# Tuning a nanobody against a ferredoxin family protein

The target, a ferredoxin family protein from the Terrabacteria group, possibly one domain of it: MSKEHGAEPKKRPDAVGEAAQADKAPPVSIKAEWCKACGICVEFCPLKVFDTDEESRPVIARPEACSLCRICEQLCPDFAIRVRRDKEREPDK

The starting nanobody: QVQLQESGGGLVQAGGSLRLSCAASGIDSSDNIWAWYRQTPGKQRERIAIISSSGKTYYVDSVKGRFTISRDDAKNTMYLQMNSLIPEDTAVYYCNLILIDGGELYEFWGRGTQVTVSS

This is the structural model for those sequences.
């Protein structure tokens, strides 16, 4: 019997997040010198990977929750966020 | 089980307006993120607007200032107000819902609604 009734998502975040090795780069990184503290990545991360610091900048508070969905990377207007590529190559390269 | 249904597409002249709706059934939480995507033949589907559970919005540059995404959680419905339409907006528009439950993501798609903008 499947875990979810008919509602399987395109992504399997539990498989990715739980398989991440502790000695690898984190699943998401932020280039602080480019970040303008707009709050978009914090607001739109569906798994609440980020918190904010006293200067309203994102902090990677729960990296283990990251599903590699890339919403934060795609939305960042300053290109300050990079999401890790776990597999070899993207299909369209 | 979650189902999404888009409505409001159709044929419209350039400069005109349309309002798209997407109604969800089978959900009981507003802990979710809605988005509109569009796709033209031979191209990848692109996300053009997104709205968070708190109502914060983000748009791609090509629609910013012309399109407005909104949500009505009492009706489990998302909207896209499309103003100042141009022929390049012609596409199939898809409703997207990301539901968060128990720390997991569940992504759902509508069947799409055609928007055609004539010059």
């Amino acid at each position: 019997m499947s875990k979810e009734h008919g509602a399987e998502p395109k992504k399997r975040p539990d498989a990715v997040g739980e398989a991440a090795q502790a000695d690898k780069a984190p699943p998401v990184s932020i280039k602080a010198e480019w970040c303008k503290a707009c709050g978009i990545c914090v607001e739109f991360c569906p798994l609440k990977v980020f918190d904010t610091d006293e200067e309203s900048r994102p902090v990677i508070a729960r990296p283990e929750a990251c599903s590699l969905c890339r919403i934060c990377e795609q939305l960042c207007p300053d290109f300050a966020i990079r999401v890790r590529r776990d597999k070899e190559r993207e299909p369209d390269k | 089980q979650v189902q999404l249904q888009e409505s409001g597409g159709g044929l419209v002249q350039a400069g005109g307006s349309l309002r798209l709706s997407c109604a969800a059934s089978g959900i009981d939480s507003s802990d979710n993120i809605w988005a509109w995507y569009r796709q033209t033949p031979g191209k990848q589907r692109e996300r053009i607007a997104i709205i968070s559970s708190s109502g914060k919005t983000y748009y791609v540059d090509s629609v910013k200032g012309r399109f407005t995404i909104s949500r009505d959680d009492a009706k489990n419905t998302m909207y896209l107000q499309m103003n100042s339409l141009i022929p390049e907006d012609t596409a199939v528009y898809y409703c997207n819902l990301i539901l968060i439950d128990g720390g997991e993501l569940y992504e759902f798609w509508g069947r799409g609604t055609q928007v055609t903008v004539s010059s």

Residues are numbered sequentially along each chain, without an antibody numbering scheme. Nothing here has been tested at the bench: all structures and effects on binding are computed.

The target's site includes helical residues I40, E43, F44, Q74 and L75, and loop residues C38, P46, L47, K48 and C69. Initially, the binder's CDR2 covers I40, E43, F44 and L75, while CDR1 and CDR3 meet around P46. Each variant is made from, and compared with, the best design so far, called the template.

## 1. S54R and Y106K

In what direction, if any, would S54R in CDR2 with Y106K in CDR3 move binding?

Prediction: Upward. The binder's S54 hydrogen-bonds to target E43, whereas positively charged R54 forms a salt bridge with it. Y106 rests against target P9, but K106 finds no lasting partner. The pose also shifts, pairing binder D31 with target K48 and bringing binder I100 against target L47. Neither swap can be credited alone, and both enter the template.

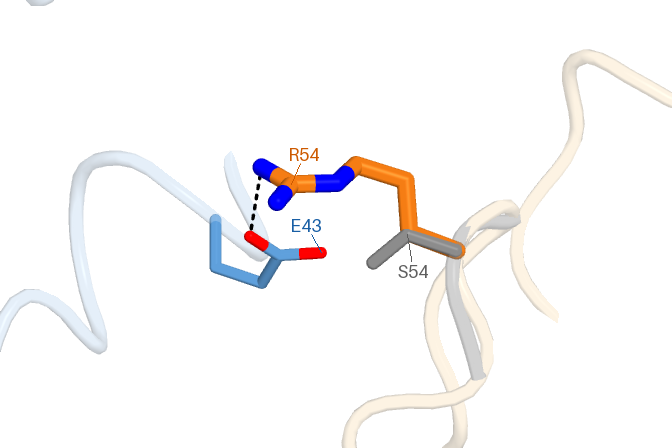
S54R beside target E43, with the old side chain in gray, the new one in orange and target residues in blue. In every panel, a dashed line is a polar contact in that particular model; the discussion ignores those that don't recur across predictions.

## 2. S52M

Is binding diminished by S52M in CDR2?

Prediction: Yes, greatly. The binder's S52 hydrogen-bonds to target E43 and nestles against E43 and F44. With methionine, no reliable binding arrangement emerges. The longer side chain has no hydroxyl and probably does not fit the space.

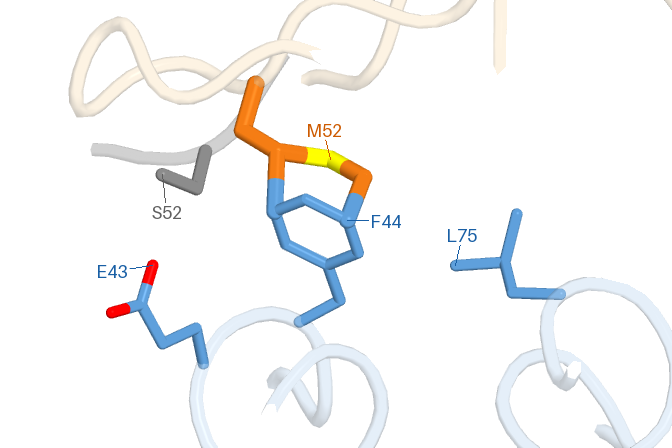
S52M with target E43, F44 and L75.

## 3. I33L and L105D

Does the variant with I33L in CDR1 and L105D in CDR3 lose or gain affinity?

Prediction: It loses a great deal. In the template, I33 touches target F44 and P46, and L105 covers target P46 and L47. The variant cannot be placed with confidence. A charged aspartate seems ill suited to this nonpolar patch, though the altered branching at 33 may also matter.

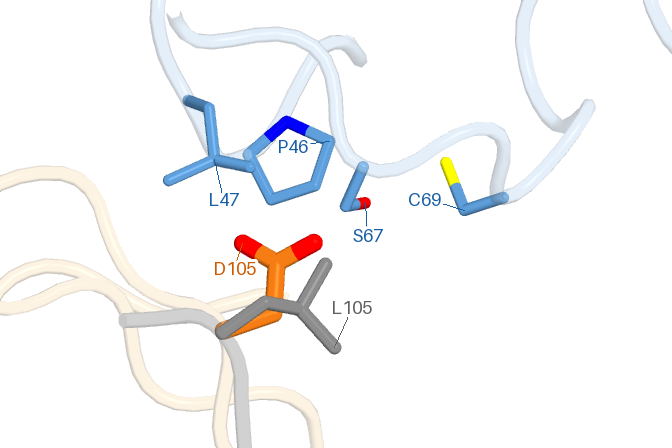
L105D near target P46, L47, S67 and C69, with the variant overlaid on the template's pose.

## 4. I51W and K56M

Which way, if at all, would the CDR2 swaps I51W and K56M move binding?

Prediction: Steeply downward. The binder's I51 only grazes target F44, and K56 lies along target E43. The variant's pose is too uncertain to interpret. Tryptophan might distort CDR2, and methionine removes a positive charge beside an acid, but these effects cannot be separated.

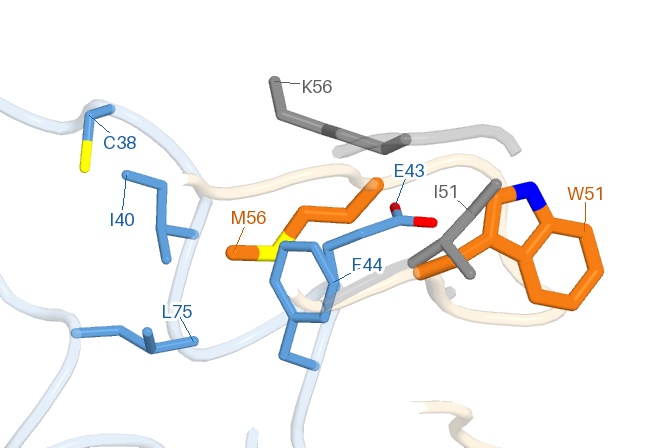
I51W and K56M near target C38, I40, E43, F44 and L75, overlaid on the template's pose.

## 5. I33S and L105E

Is binding weakened when CDR1 takes I33S and CDR3 takes L105E?

Prediction: Yes, severely, and no dependable pose remains. Serine offers little to replace I33 against target F44 and P46, while glutamate brings charge to where L105 meets target P46 and L47. Both swaps plausibly strip hydrophobic cover from the site.

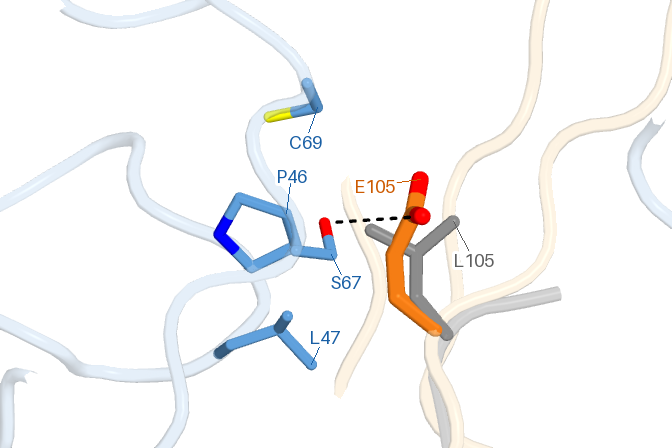
L105E with target P46, L47, S67 and C69.

## 6. K56R and I100V

Would K56R in CDR2 with I100V in CDR3 cost affinity or add to it?

Prediction: It adds affinity. Where K56 simply lies along target E43, R56 spreads over I40, E43 and F44 and hydrogen-bonds to the backbone of target C38. The smaller V100 keeps isoleucine's contacts with target P46 and L47. Arginine's reach and broad hydrogen-bonding tip are the likelier cause, although neither swap is tested alone. Both join the template.

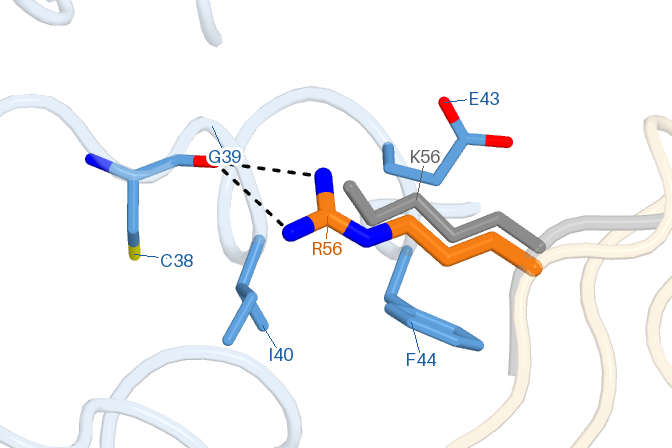
K56R with target C38, G39, I40, E43 and F44.

## 7. I33Y

In what direction, if any, would I33Y in CDR1 shift binding?

Prediction: Downward. Tyrosine touches target F44 and P46 just as isoleucine does, so the contacts do not explain the loss. The larger, flat ring may simply fit less comfortably.

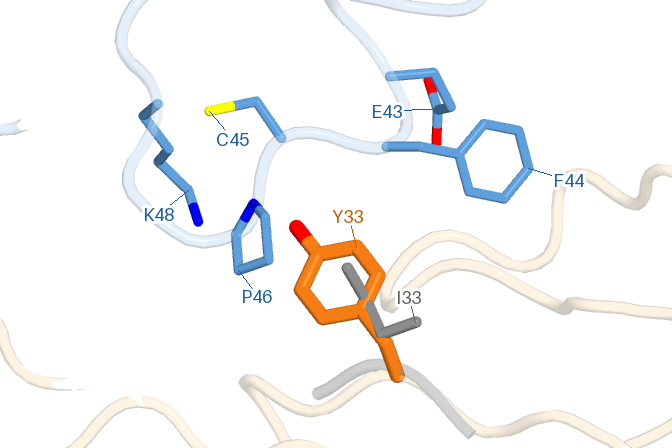
I33Y with target E43, F44, C45, P46 and K48.

## 8. S52W and R56F

Is binding diminished in the variant carrying S52W and R56F in CDR2?

Prediction: Yes, sharply. In the template, S52 hydrogen-bonds to target E43, and R56 to the target's C38 backbone. The double aromatic variant has no trustworthy pose. Phenylalanine cannot donate arginine's hydrogen bond, and tryptophan probably crowds a position where even methionine fares badly.

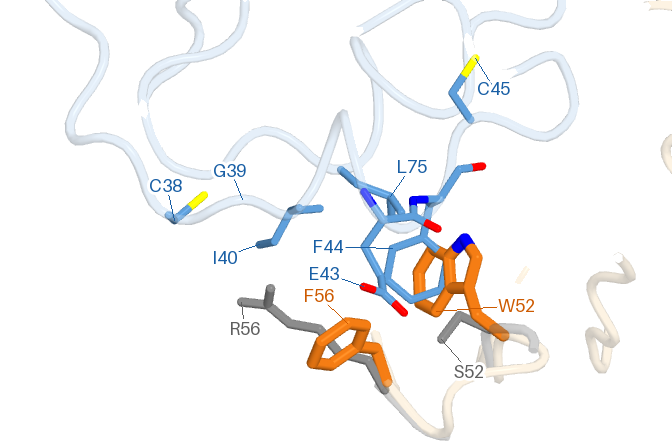
S52W and R56F near target C38, I40, E43 and F44, overlaid on the template's pose.

## 9. D31N

Does D31N in CDR1 lose or gain affinity relative to the template?

Prediction: It loses affinity. The binder's D31 forms a salt bridge with target K48, which N31 merely brushes. Because asparagine is nearly the same size as aspartate but neutral, this single swap suggests that the negative charge itself is useful.

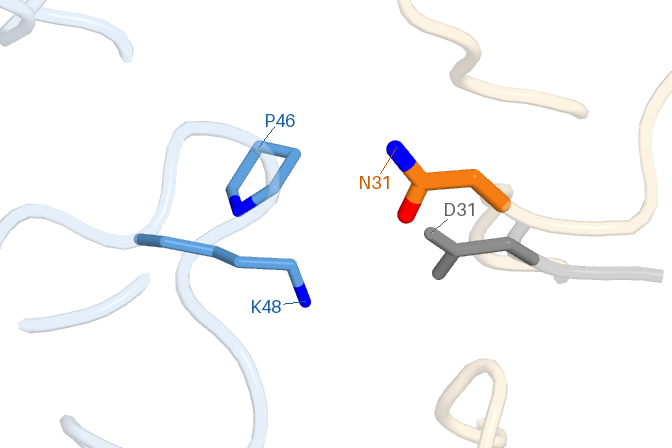
D31N with target P46 and K48.

## 10. R54P and L105S

Where would R54P in CDR2 with L105S in CDR3 take binding?

Prediction: Far downward, with no convincing placement on the target. The variant gives up both R54, which pairs with target E43, and L105, which covers target P46 and L47. Proline may strain the loop, and serine is small and polar for that patch. Either could be responsible.

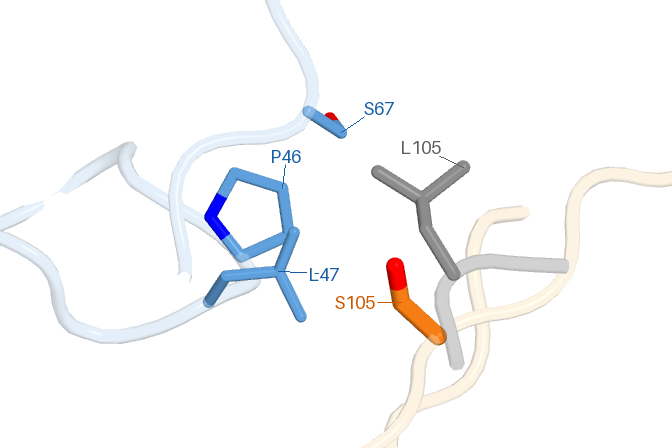
L105S near target P46, L47 and S67, overlaid on the template's pose.

## 11. R54W

Is binding reduced by R54W in CDR2?

Prediction: Yes, drastically. The binder's R54 lies against target E43 and forms a salt bridge with it, but with tryptophan the model cannot settle on a pose. The charge is gone, and the rigid double ring may also be too bulky here. This variant alone cannot tell those causes apart.

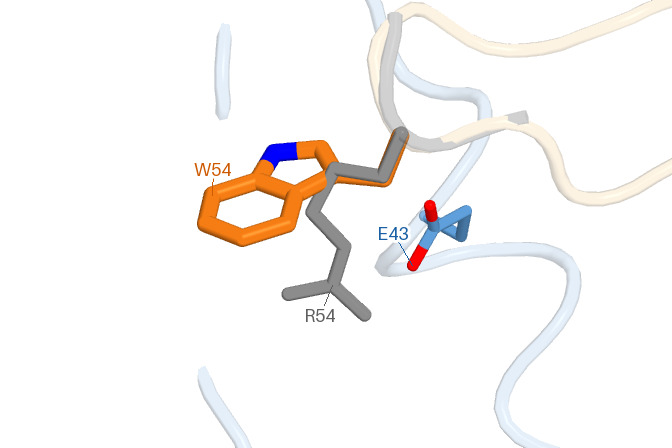
R54W with target E43.

## 12. Y58L

Does the variant with Y58L in CDR2 lose or gain affinity?

Prediction: It gains affinity. In the current template, Y58 rests only on target L75, whereas L58 contacts I40, F44 and L75. The compact, nonpolar leucine appears to settle better among these hydrophobic helix residues. Y58L is carried into the template.

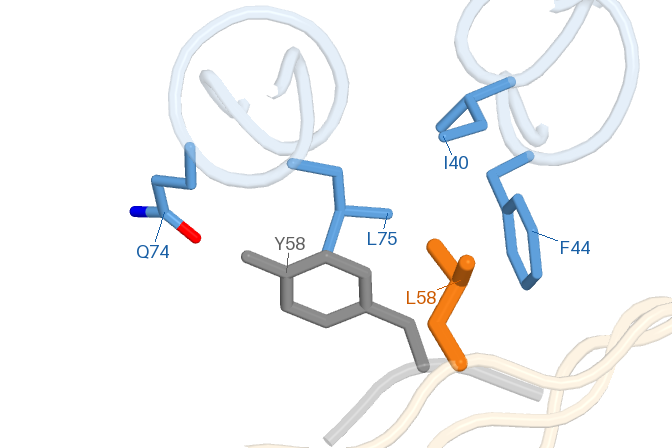
Y58L with target I40, F44, Q74 and L75.

## 13. S52R and G103T

In what direction, if any, would S52R in CDR2 with G103T in CDR3 move binding?

Prediction: Strongly downward. R52 hydrogen-bonds to the backbone of target E43 and still touches F44, but brings its positive charge near target K48. Binder R56 gains a salt bridge with E43, yet binder I33, R54 and I98 lose close contact with target F44, E43 and P46, respectively. Position 103 only skims target L47 with either residue, so crowding and repulsion at 52 are the likelier explanation.

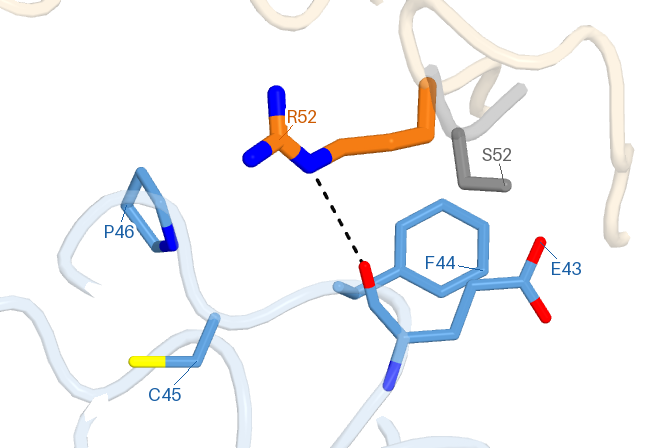
S52R with target E43, F44, C45 and P46.

## 14. D31V and R56N

Is binding diminished by D31V in CDR1 together with R56N in CDR2?

Prediction: Yes, diminished. Valine loses D31's salt bridge with target K48 and finds no steady replacement. N56 hydrogen-bonds to target E43 but lacks R56's contacts with the C38 backbone and F44, and the pose shifts. The result for D31N suggests that the lost charge at 31 contributes.

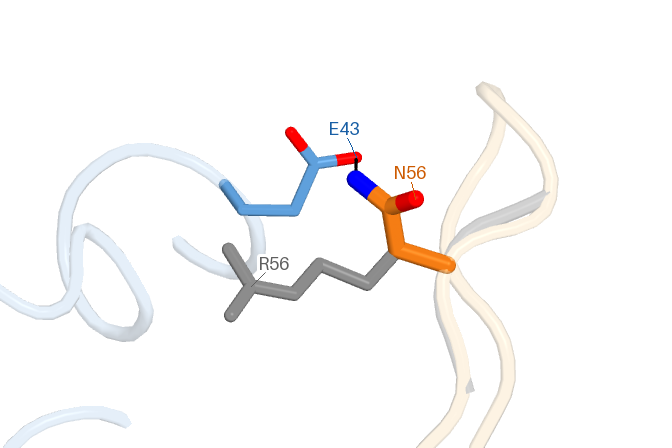
R56N beside target E43, with the old binder overlaid on the new pose.

## 15. R54L

Would R54L in CDR2 lose or gain affinity?

Prediction: Neither, to any clear degree, so the template keeps R54. Leucine forfeits the salt bridge but still lies against target E43. The charge thus seems dispensable when a moderately sized side chain preserves that contact, which points to bulk or shape as the trouble with R54W.

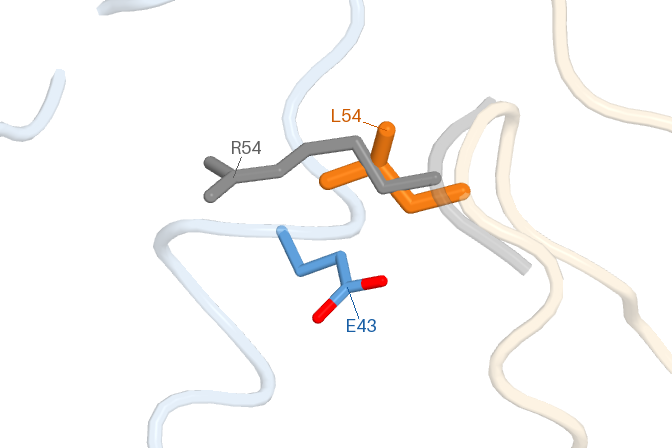
R54L with target E43.

## 16. S52N and R56D

Which way, if any, would the CDR2 swaps S52N and R56D push binding?

Prediction: Downward. N52 hydrogen-bonds to the backbone of target E43 and, like serine, touches F44. D56 also touches F44, but loses arginine's bond to target C38 and puts a negative charge near E43, probably causing repulsion. Elsewhere, binder D31 loses its salt bridge with target K48, and binder I33 and R54 no longer rest on F44 and E43, respectively.

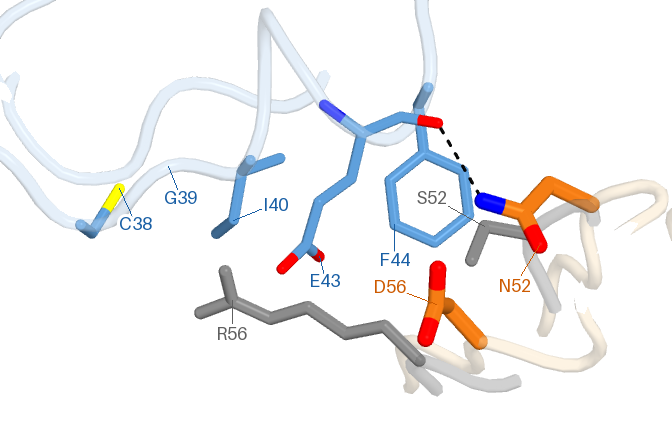
S52N and R56D with target C38, G39, I40, E43 and F44.

## 17. I50G and R54N

Is binding weaker in the variant with I50G and R54N in CDR2?

Prediction: Yes, much weaker. The binder's I50 covers target F44 and L75, whereas glycine scarcely reaches F44. N54 makes only glancing contact with target E43, and binder S52 loses its hydrogen bond to that residue. Removing the isoleucine side chain probably leaves a gap over the hydrophobic patch, though R54N may share the blame.

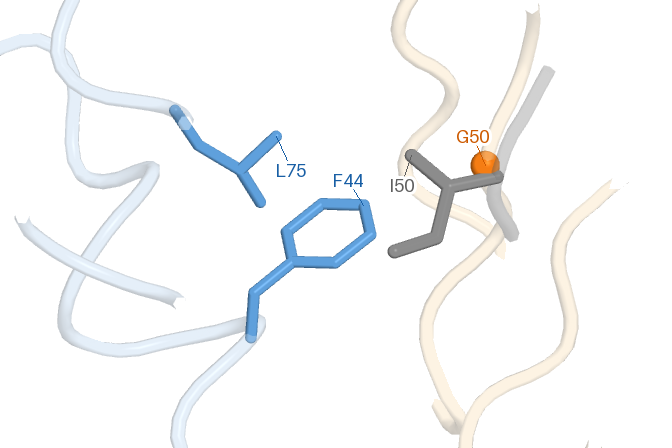
I50G with target F44 and L75.

## The best design

Variant 12 is the best overall, carrying S54R, K56R, Y58L, I100V and Y106K. Its modelled interface is confident, and it is predicted to bind far better than the starting nanobody.

Its sequence: QVQLQESGGGLVQAGGSLRLSCAASGIDSSDNIWAWYRQTPGKQRERIAIISSRGRTLYVDSVKGRFTISRDDAKNTMYLQMNSLIPEDTAVYYCNLILVDGGELKEFWGRGTQVTVSS

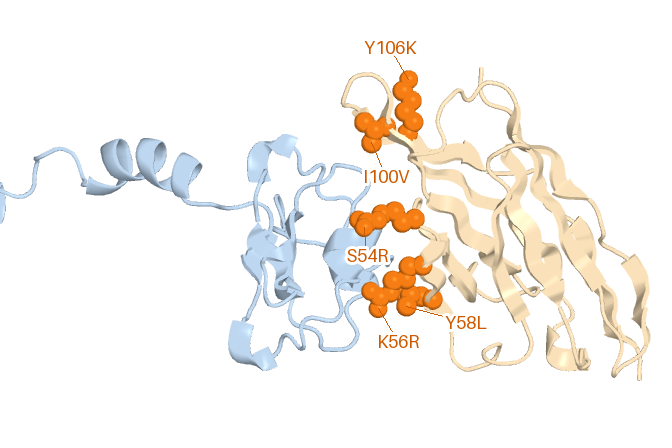
The final complex, with the target in pale blue, the binder in pale orange and the side chains that differ from the start as orange spheres.

## What this target wants

The predictions favor aliphatic side chains over two neighboring nonpolar patches. Binder I50 and L58 cover target F44 and L75, with L58 also reaching I40. Binder I98, V100 and L105 gather around target P46 and L47, and I33 spans F44 and P46. Tyrosine does less well at both 33 and 58. Glycine at 50 and polar or acidic residues at 105 look unfavorable, although they appear only alongside other swaps.

Around these patches, the predictions favor well-placed polar groups: a small serine at 52 for target E43, arginine at 56 for the C38 backbone, and aspartate at 31 for K48. Framework R47 hydrogen-bonds to target Q74 but is never varied. Position 54 accepts arginine or leucine against E43. The models argue against larger residues at 52, tryptophan at 54, and like charges placed near target E43 or K48.